User: How does a binder cope with a helical surface where oily and aromatic side chains lie beside acidic ones? The target is a four helix bundle protein from Bacteroidota, possibly just one domain of it, and the binder is a nanobody.

Target: MDCGHLILSLPTNVVNHAYSAQLIKSSSSVGANYRATRRAKSKADFINKFKIVEEETDESLFFLELIVEFNKEKRDKIAILYKEGEEILKIIVASLKTLRK

Starting binder: QVQLVESGGGSVQPGESLRLSCQASGRSIILMYMAWYRQAPGKQRELVARIGGGDRTRYGDSAWGRFTISRDNTRNTVYLQMTSLNVEDTAVYYCNGKAVELDPSGTLYRYWGRGTQVTVSS

Co-folded model of the target and the binder:
């Protein structure tokens, strides 16, 4: 899910700009690394790439946690994105368990 | 210059409890991603627990239901309360922190402690 709608709705200030930039980086990196798993050279390489995706997804959740602390009026929008990120993280963890079988 | 110093490790028997502390200096932890990782000999380092914005937590599979991460911002310290310890919990436990600078540098600063040994044996 794209975080761009949240970012466009935030007040412009130095704090929101810094956290939004980091959120864009981490969420874009999730997409790029997920596509890279299609080019994995081995099962071990695939698992390592998914571990990277897991870490970057958790970092995106971290940036949403920071953004809500400074933008409490956007809590409902942020909660929707956060829940979606948690569901993505659950899928990644389940995929890692399956790959180890 | 940020430093993370772990303490509270030691040897305990199965079923006992232990509390680890991670004292931070050089930066407030109030807006940091703080985490505990562990690494047993011959194994990859794994996430045990993390605490983020608004004190939201996530736990690794091995820790779920037995361990609690918390922090005290006035003491600039993160804790890991471990209960119902078993032999598989034997590892070096590392404190980890990540911080975003307010200027847009594009990278997270990452900090690691030197680790504290936890040994569970009968």
């Amino acid at each position: 899910m794209d975080c761009g709608h949240l970012i466009l709705s935030l007040p412009t200030n130095v704090v929101n700009h810094a956290y939004s930039a980091q959120l864009i980086k981490s969420s874009s990196s999730v997409g790029a690394n997920y596509r890279a798993t299609r080019r994995a050279k081995s099962k071990a390489d695939f698992i390592n790439k998914f571990k990277i995706v897991e870490e970057e997804t958790d970092e995106s959740l971290f940036f949403l946690e920071l953004i809500v602390e400074f933008n409490k009026e956007k809590r409902d929008k942020i909660a929707i994105l956060y829940k979606e990120g948690e569901e993505i993280l659950k899928i990644i963890v389940a995929s890692l368990k399956t790959l180890r079988k | 210059q940020v430093q993370l110093v772990e303490s509270g490790g030691g040897s305990v028997q199965p079923g006992e409890s232990l509390r680890l502390s991670c004292q931070a200096s050089g930066r407030s932890i109030i807006l940091m991603y703080m985490a505990w990782y562990r690494q047993a000999p011959g194994k990859q380092r794994e996430l045990v627990a993390r605490i983020g914005g608004g004190d939201r937590t996530r736990y690794g599979d091995s820790a779920w239901g037995r361990f609690t991460i918390s922090r005290d911002n006035t003491r600039n310290t993160v804790y890991l309360q471990m209960t119902s310890l078993n032999v598989e919990d034997t590892a070096v436990y590392y404190c980890n922190g990540k911080a975003v600078e307010l200027d847009p540098s594009g990278t997270l600063y990452r900090y690691w402690g030197r680790g504290t040994q936890v040994t569970v044996s009968s």

Advisor: In general, it has to cover nonpolar surface without leaving buried charges unpaired. Every structure and binding outcome here is computed rather than measured. Numbering runs sequentially along each chain, not by an antibody scheme.

User: Real talk, is G53S in the binder's CDR2 loop bad news for binding?

Advisor: Yes, predicted binding suffers. Serine adds a small polar side chain, but neither the start nor this variant has a reliable placement on the target, so contacts can't explain the result.

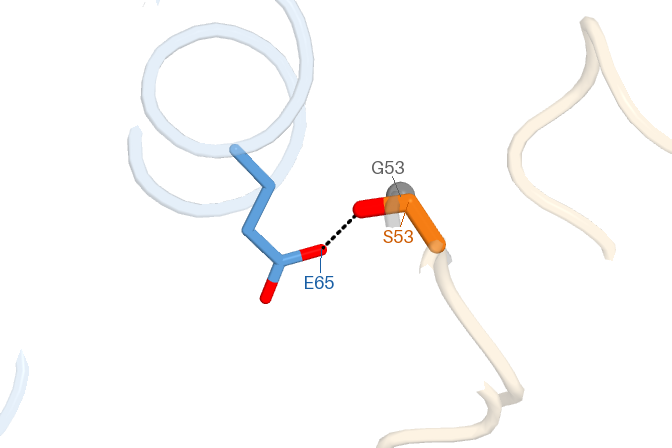
G53S near target E65, with the old side chain in gray, the new one in orange and target residues in blue. Here and below, any dashes link polar atoms that lie close in one sampled model; the discussion ignores those that don't recur across predictions.

User: Should I expect G52Y, next door, to leave binding intact or change it?

Advisor: Expect a change for the worse. A bulky aromatic ring replaces a flexible CDR2 glycine, and the binder's position remains uncertain.

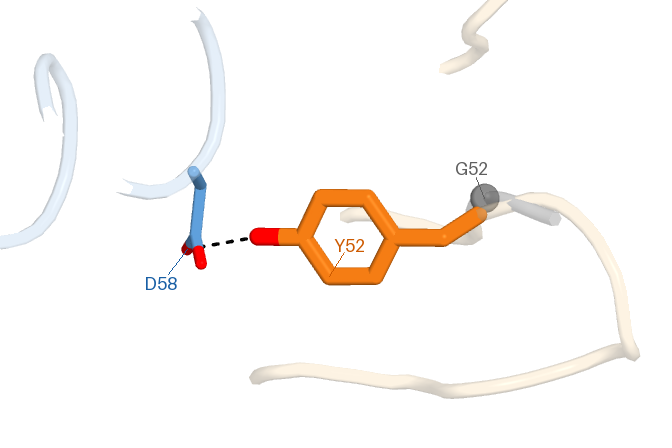
G52Y near target D58, with the old binder laid onto the new pose.

User: Does R58Y reduce the binder's affinity?

Advisor: Yes, it reduces predicted affinity. This CDR2 position loses its positive charge, though without a dependable pose I can't name a lost partner.

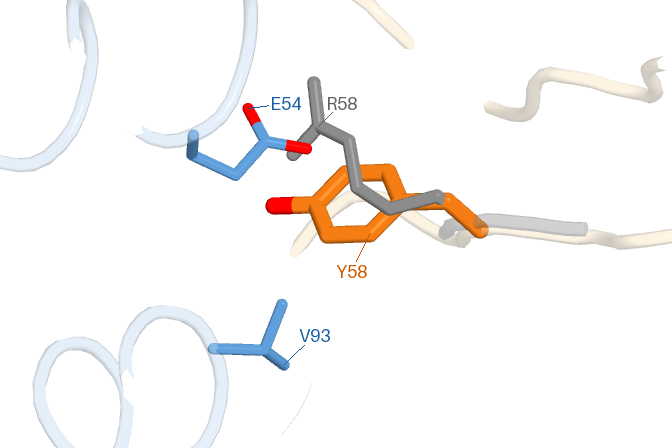
R58Y with target E54 and V93, the old binder superimposed on the new pose.

User: Is G52R bad news for binding?

Advisor: Yes, modelled binding suffers. Arginine can pair with acids, but adding it here yields no trustworthy docking.

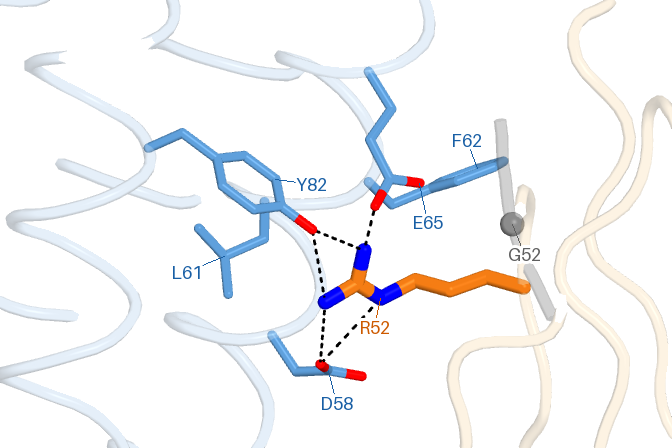
G52R with target D58, L61, F62, E65 and Y82.

User: Would the smaller G52S leave binding intact or change it?

Advisor: It changes predicted binding for the worse, again with no clear pose. Since serine, tyrosine and arginine all trail glycine, the loop may need glycine's backbone freedom here.

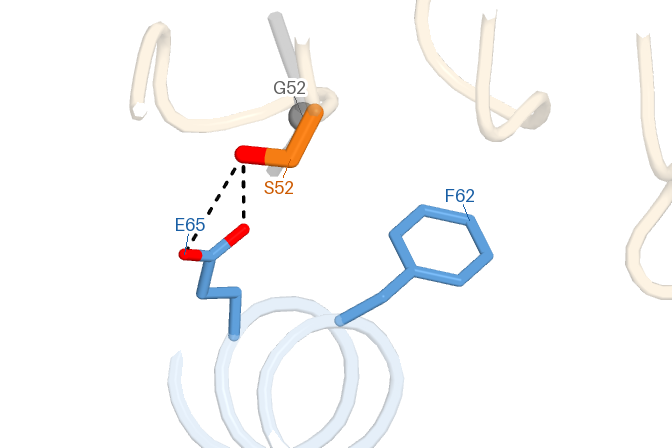
G52S with target F62 and E65.

User: Does R50N lower affinity?

Advisor: Yes, computed affinity drops. A long, positive CDR2 side chain becomes a short, neutral amide, but both complexes are too uncertain to show why that matters.

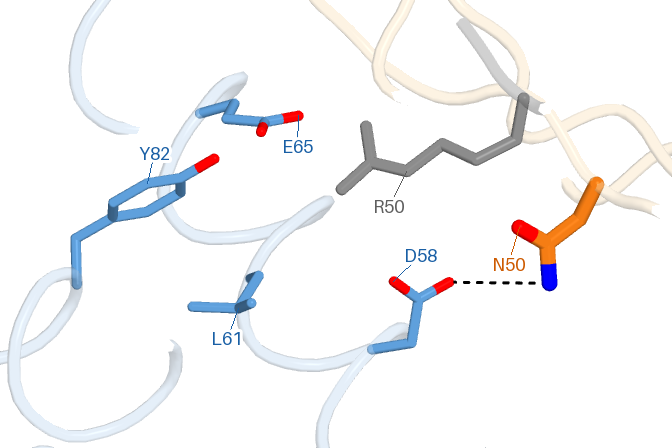
R50N with target D58, L61, E65 and Y82.

User: Is G53L bad news?

Advisor: Yes, predicted binding suffers, and the docking stays unresolved. Oily leucine and polar serine both lose to glycine, which hints at a need for space or flexibility.

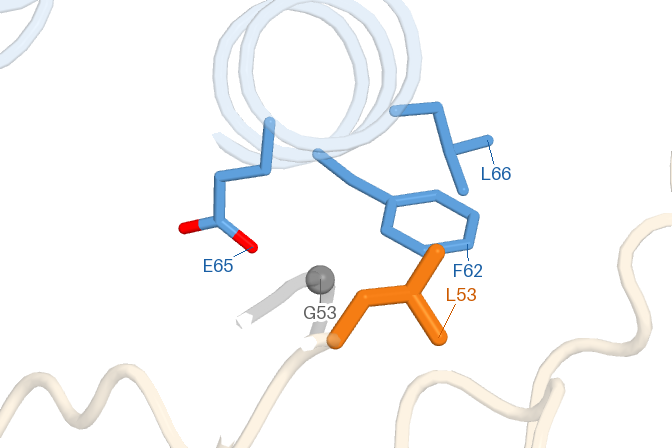
G53L with target F62, E65 and L66.

User: Should I expect R58L to preserve binding or change it?

Advisor: Expect it to worsen. Like tyrosine, leucine removes the charge, but there are no reliable contacts to confirm that as the cause. The start remains the running best.

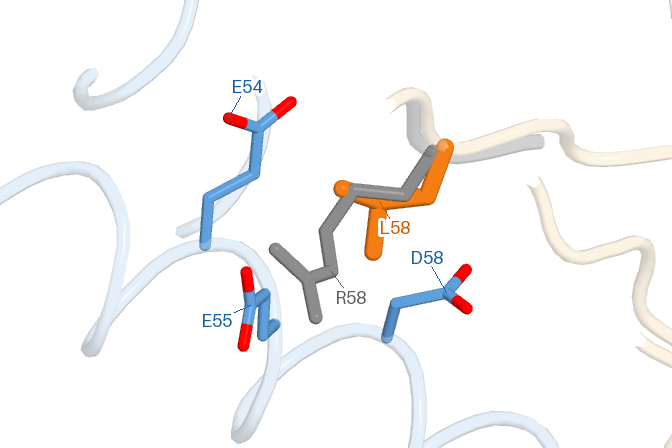
R58L with target E54, E55 and D58, the old binder overlaid on the new pose.

User: Does G106S, in CDR3, reduce affinity?

Advisor: No, it raises predicted affinity greatly. The binder now has a credible pose, with its S106 resting against target A18 and making a backbone hydrogen bond to target Q22. Glycine can make backbone bonds too, so serine may help by steadying the loop and adding a little contact surface. This becomes the running best.

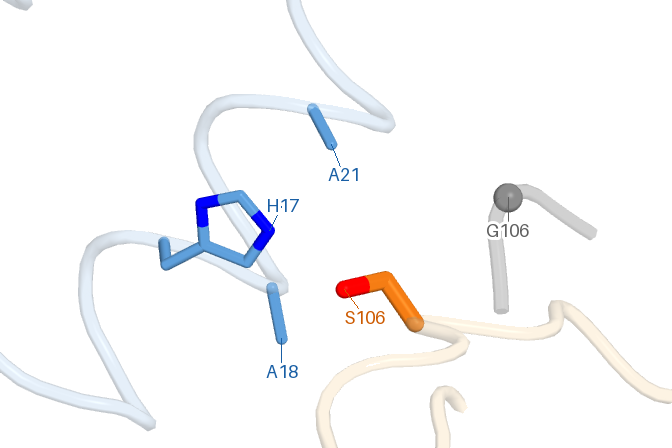
G106S with target H17, A18 and A21, the old binder laid onto the new pose.

User: On top of that, is Y33G in CDR1 bad news?

Advisor: No, good news: predicted binding rises. Binder Y33 hydrogen bonds to target D58 and lies against target F62, whereas glycine only grazes F62. Meanwhile, binder K98 shifts its packing from target E59 to F62, and binder L108 gains contact with target Q22. Removing the ring may let CDR3 settle more snugly. The running best is now Y33G/G106S.

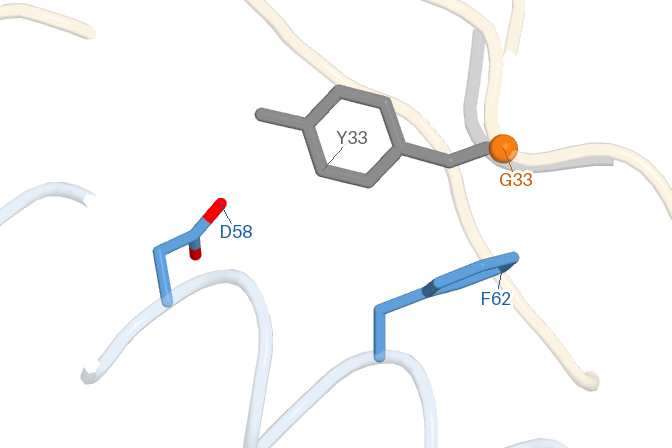
Y33G with target D58 and F62.

User: Should V100I leave binding intact or change it?

Advisor: It changes modelled binding for the worse. Either side chain at this CDR3 position nestles against target A18, Y19, Q22 and F63. With isoleucine, binder R56 gains packing against target Y82 and binder K98 against target E59, but binder L108 loses target F63. The extra carbon may crowd a patch that valine already fills.

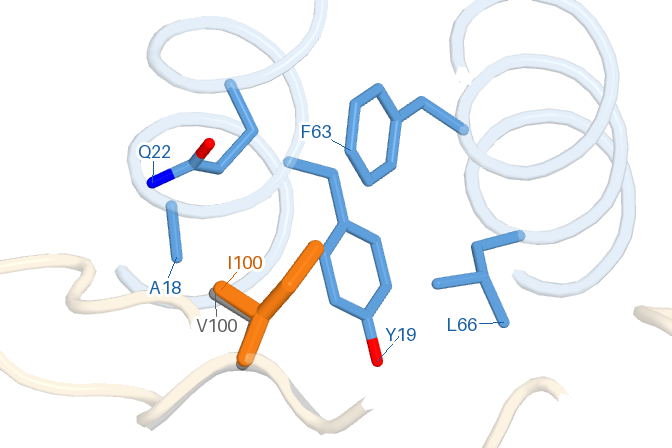
V100I with target A18, Y19, Q22, F63 and L66.

User: Does L102S reduce affinity?

Advisor: Yes, predicted affinity falls sharply. In CDR3, L102 covers target V15 and Y19, while serine merely brushes target V14 and A18. Losing that hydrophobic cover probably outweighs a new contact between binder R56 and target Y82.

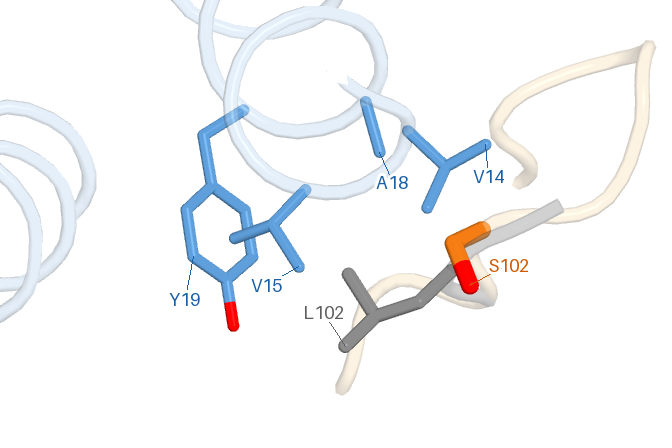
L102S with target V14, V15, A18 and Y19.

User: Real talk, is R110I bad news?

Advisor: Yes, computed binding suffers. R110 in CDR3 forms a salt bridge with target E59, whereas isoleucine finds no consistent partner. Binder L108 also loses target Q22, suggesting that the charge pair helps position the loop.

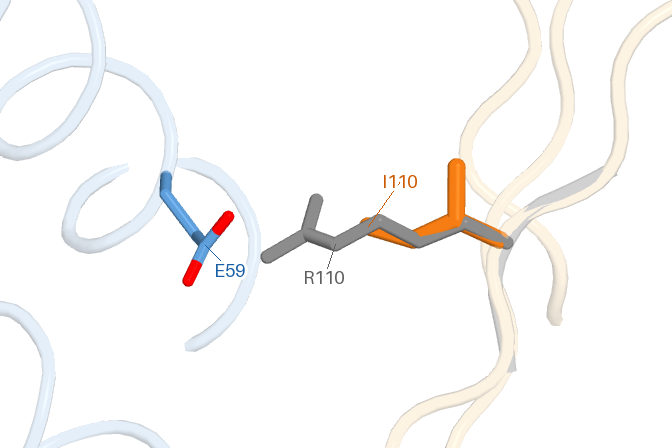
R110I with target E59.

User: Should I expect R56M to leave binding intact or change it?

Advisor: Expect a change for the worse. R56 in CDR2 lies along target E65 and forms a salt bridge with target E69. Methionine keeps the E65 contact and reaches target Y82, but that apparently doesn't repay the lost charge pair.

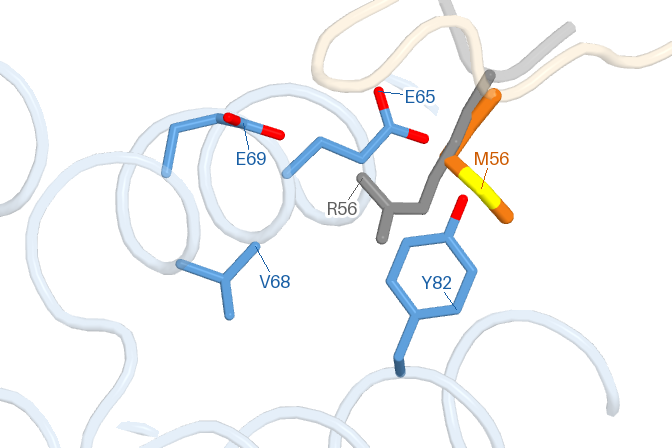
R56M with target E65, V68, E69 and Y82.

User: Does T107S weaken affinity?

Advisor: No, it leaves predicted affinity about the same. Threonine and serine each just skim target Q22, so the methyl group at this CDR3 position seems to contribute little. The running best keeps threonine.

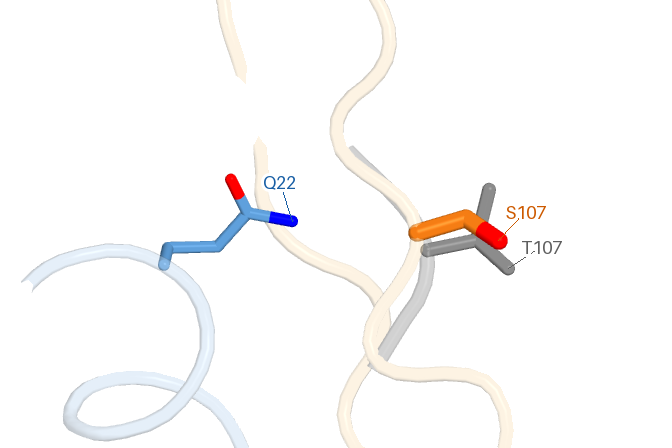
T107S with target Q22.

User: Is R50H bad news for binding?

Advisor: Yes, predicted binding suffers badly. Binder R50 presses against target D58 and forms salt bridges with target D58 and E65, while histidine hardly reaches those acids or target F62. Binder K98 also trades its salt bridge with target E59 for simple packing. Arginine's reach and charge probably matter, which also fits the R50N trial.

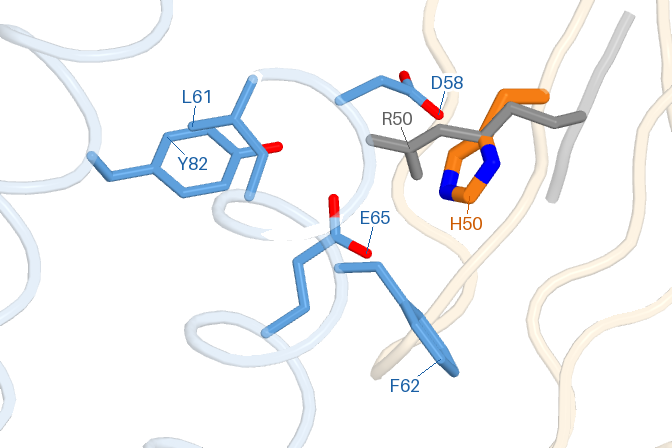
R50H with target D58, L61, F62, E65 and Y82.

User: Would R110L leave binding intact or change it?

Advisor: It changes modelled binding much for the worse. Like isoleucine, leucine gives up the salt bridge to target E59 and makes no lasting contact. This time binder L108 loses target F63 as well as Q22, which may explain the larger cost.

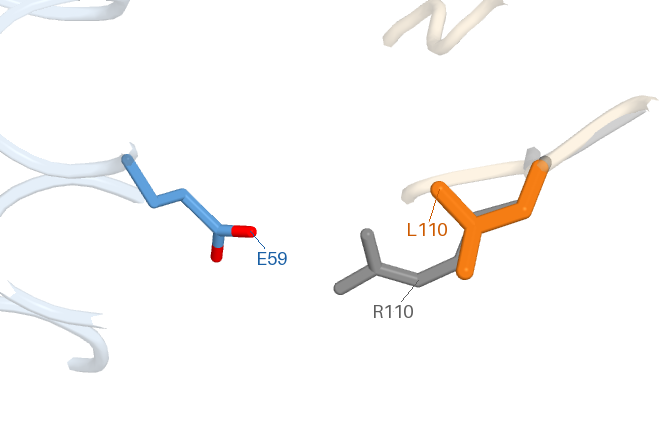
R110L with target E59.

User: Which design comes out best overall?

Advisor: Y33G/G106S, which is predicted to bind far better than the start and has a confidently modelled interface.

Final binder: QVQLVESGGGSVQPGESLRLSCQASGRSIILMGMAWYRQAPGKQRELVARIGGGDRTRYGDSAWGRFTISRDNTRNTVYLQMTSLNVEDTAVYYCNGKAVELDPSSTLYRYWGRGTQVTVSS

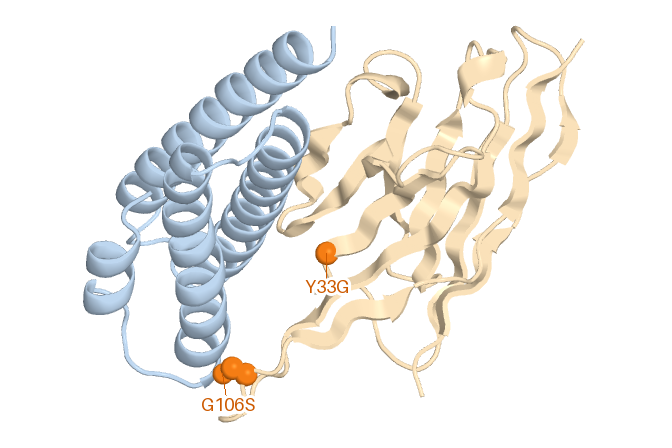
The whole final complex, with the target in pale blue, the binder in pale orange and the Y33G/G106S edits as orange spheres.

User: So what does this target want from a binder?

Advisor: The predictions favor closely fitted hydrophobic side chains alongside long, positive ones. In CDR3, V100 fits against target A18, Y19, Q22 and F63, binder L102 covers target V15 and Y19, and binder L108 meets target Q22 and F63. Serine is favored at binder position 106, beside target A18 and Q22, and with it in place glycine beats tyrosine at binder position 33.

For the target's acids, the models pair binder R50 with D58 and E65, binder R56 with E69, binder R58 with D58, and binder K98 and R110 with E59. Binder R58 also lies against target L89, and binder G53 makes a backbone hydrogen bond to target E65. Further contacts, untested by any edit, join binder L31 to target F70, and framework Q44 and D61 to target K51 and K97 respectively.

The predictions argue against swapping the binder's acid-pairing arginines for neutral residues, enlarging V100 or making L102 small and polar. They also favor keeping binder G52 and G53, although those trials, like the ones at binder R58, lack a reliable pose and offer weaker guidance.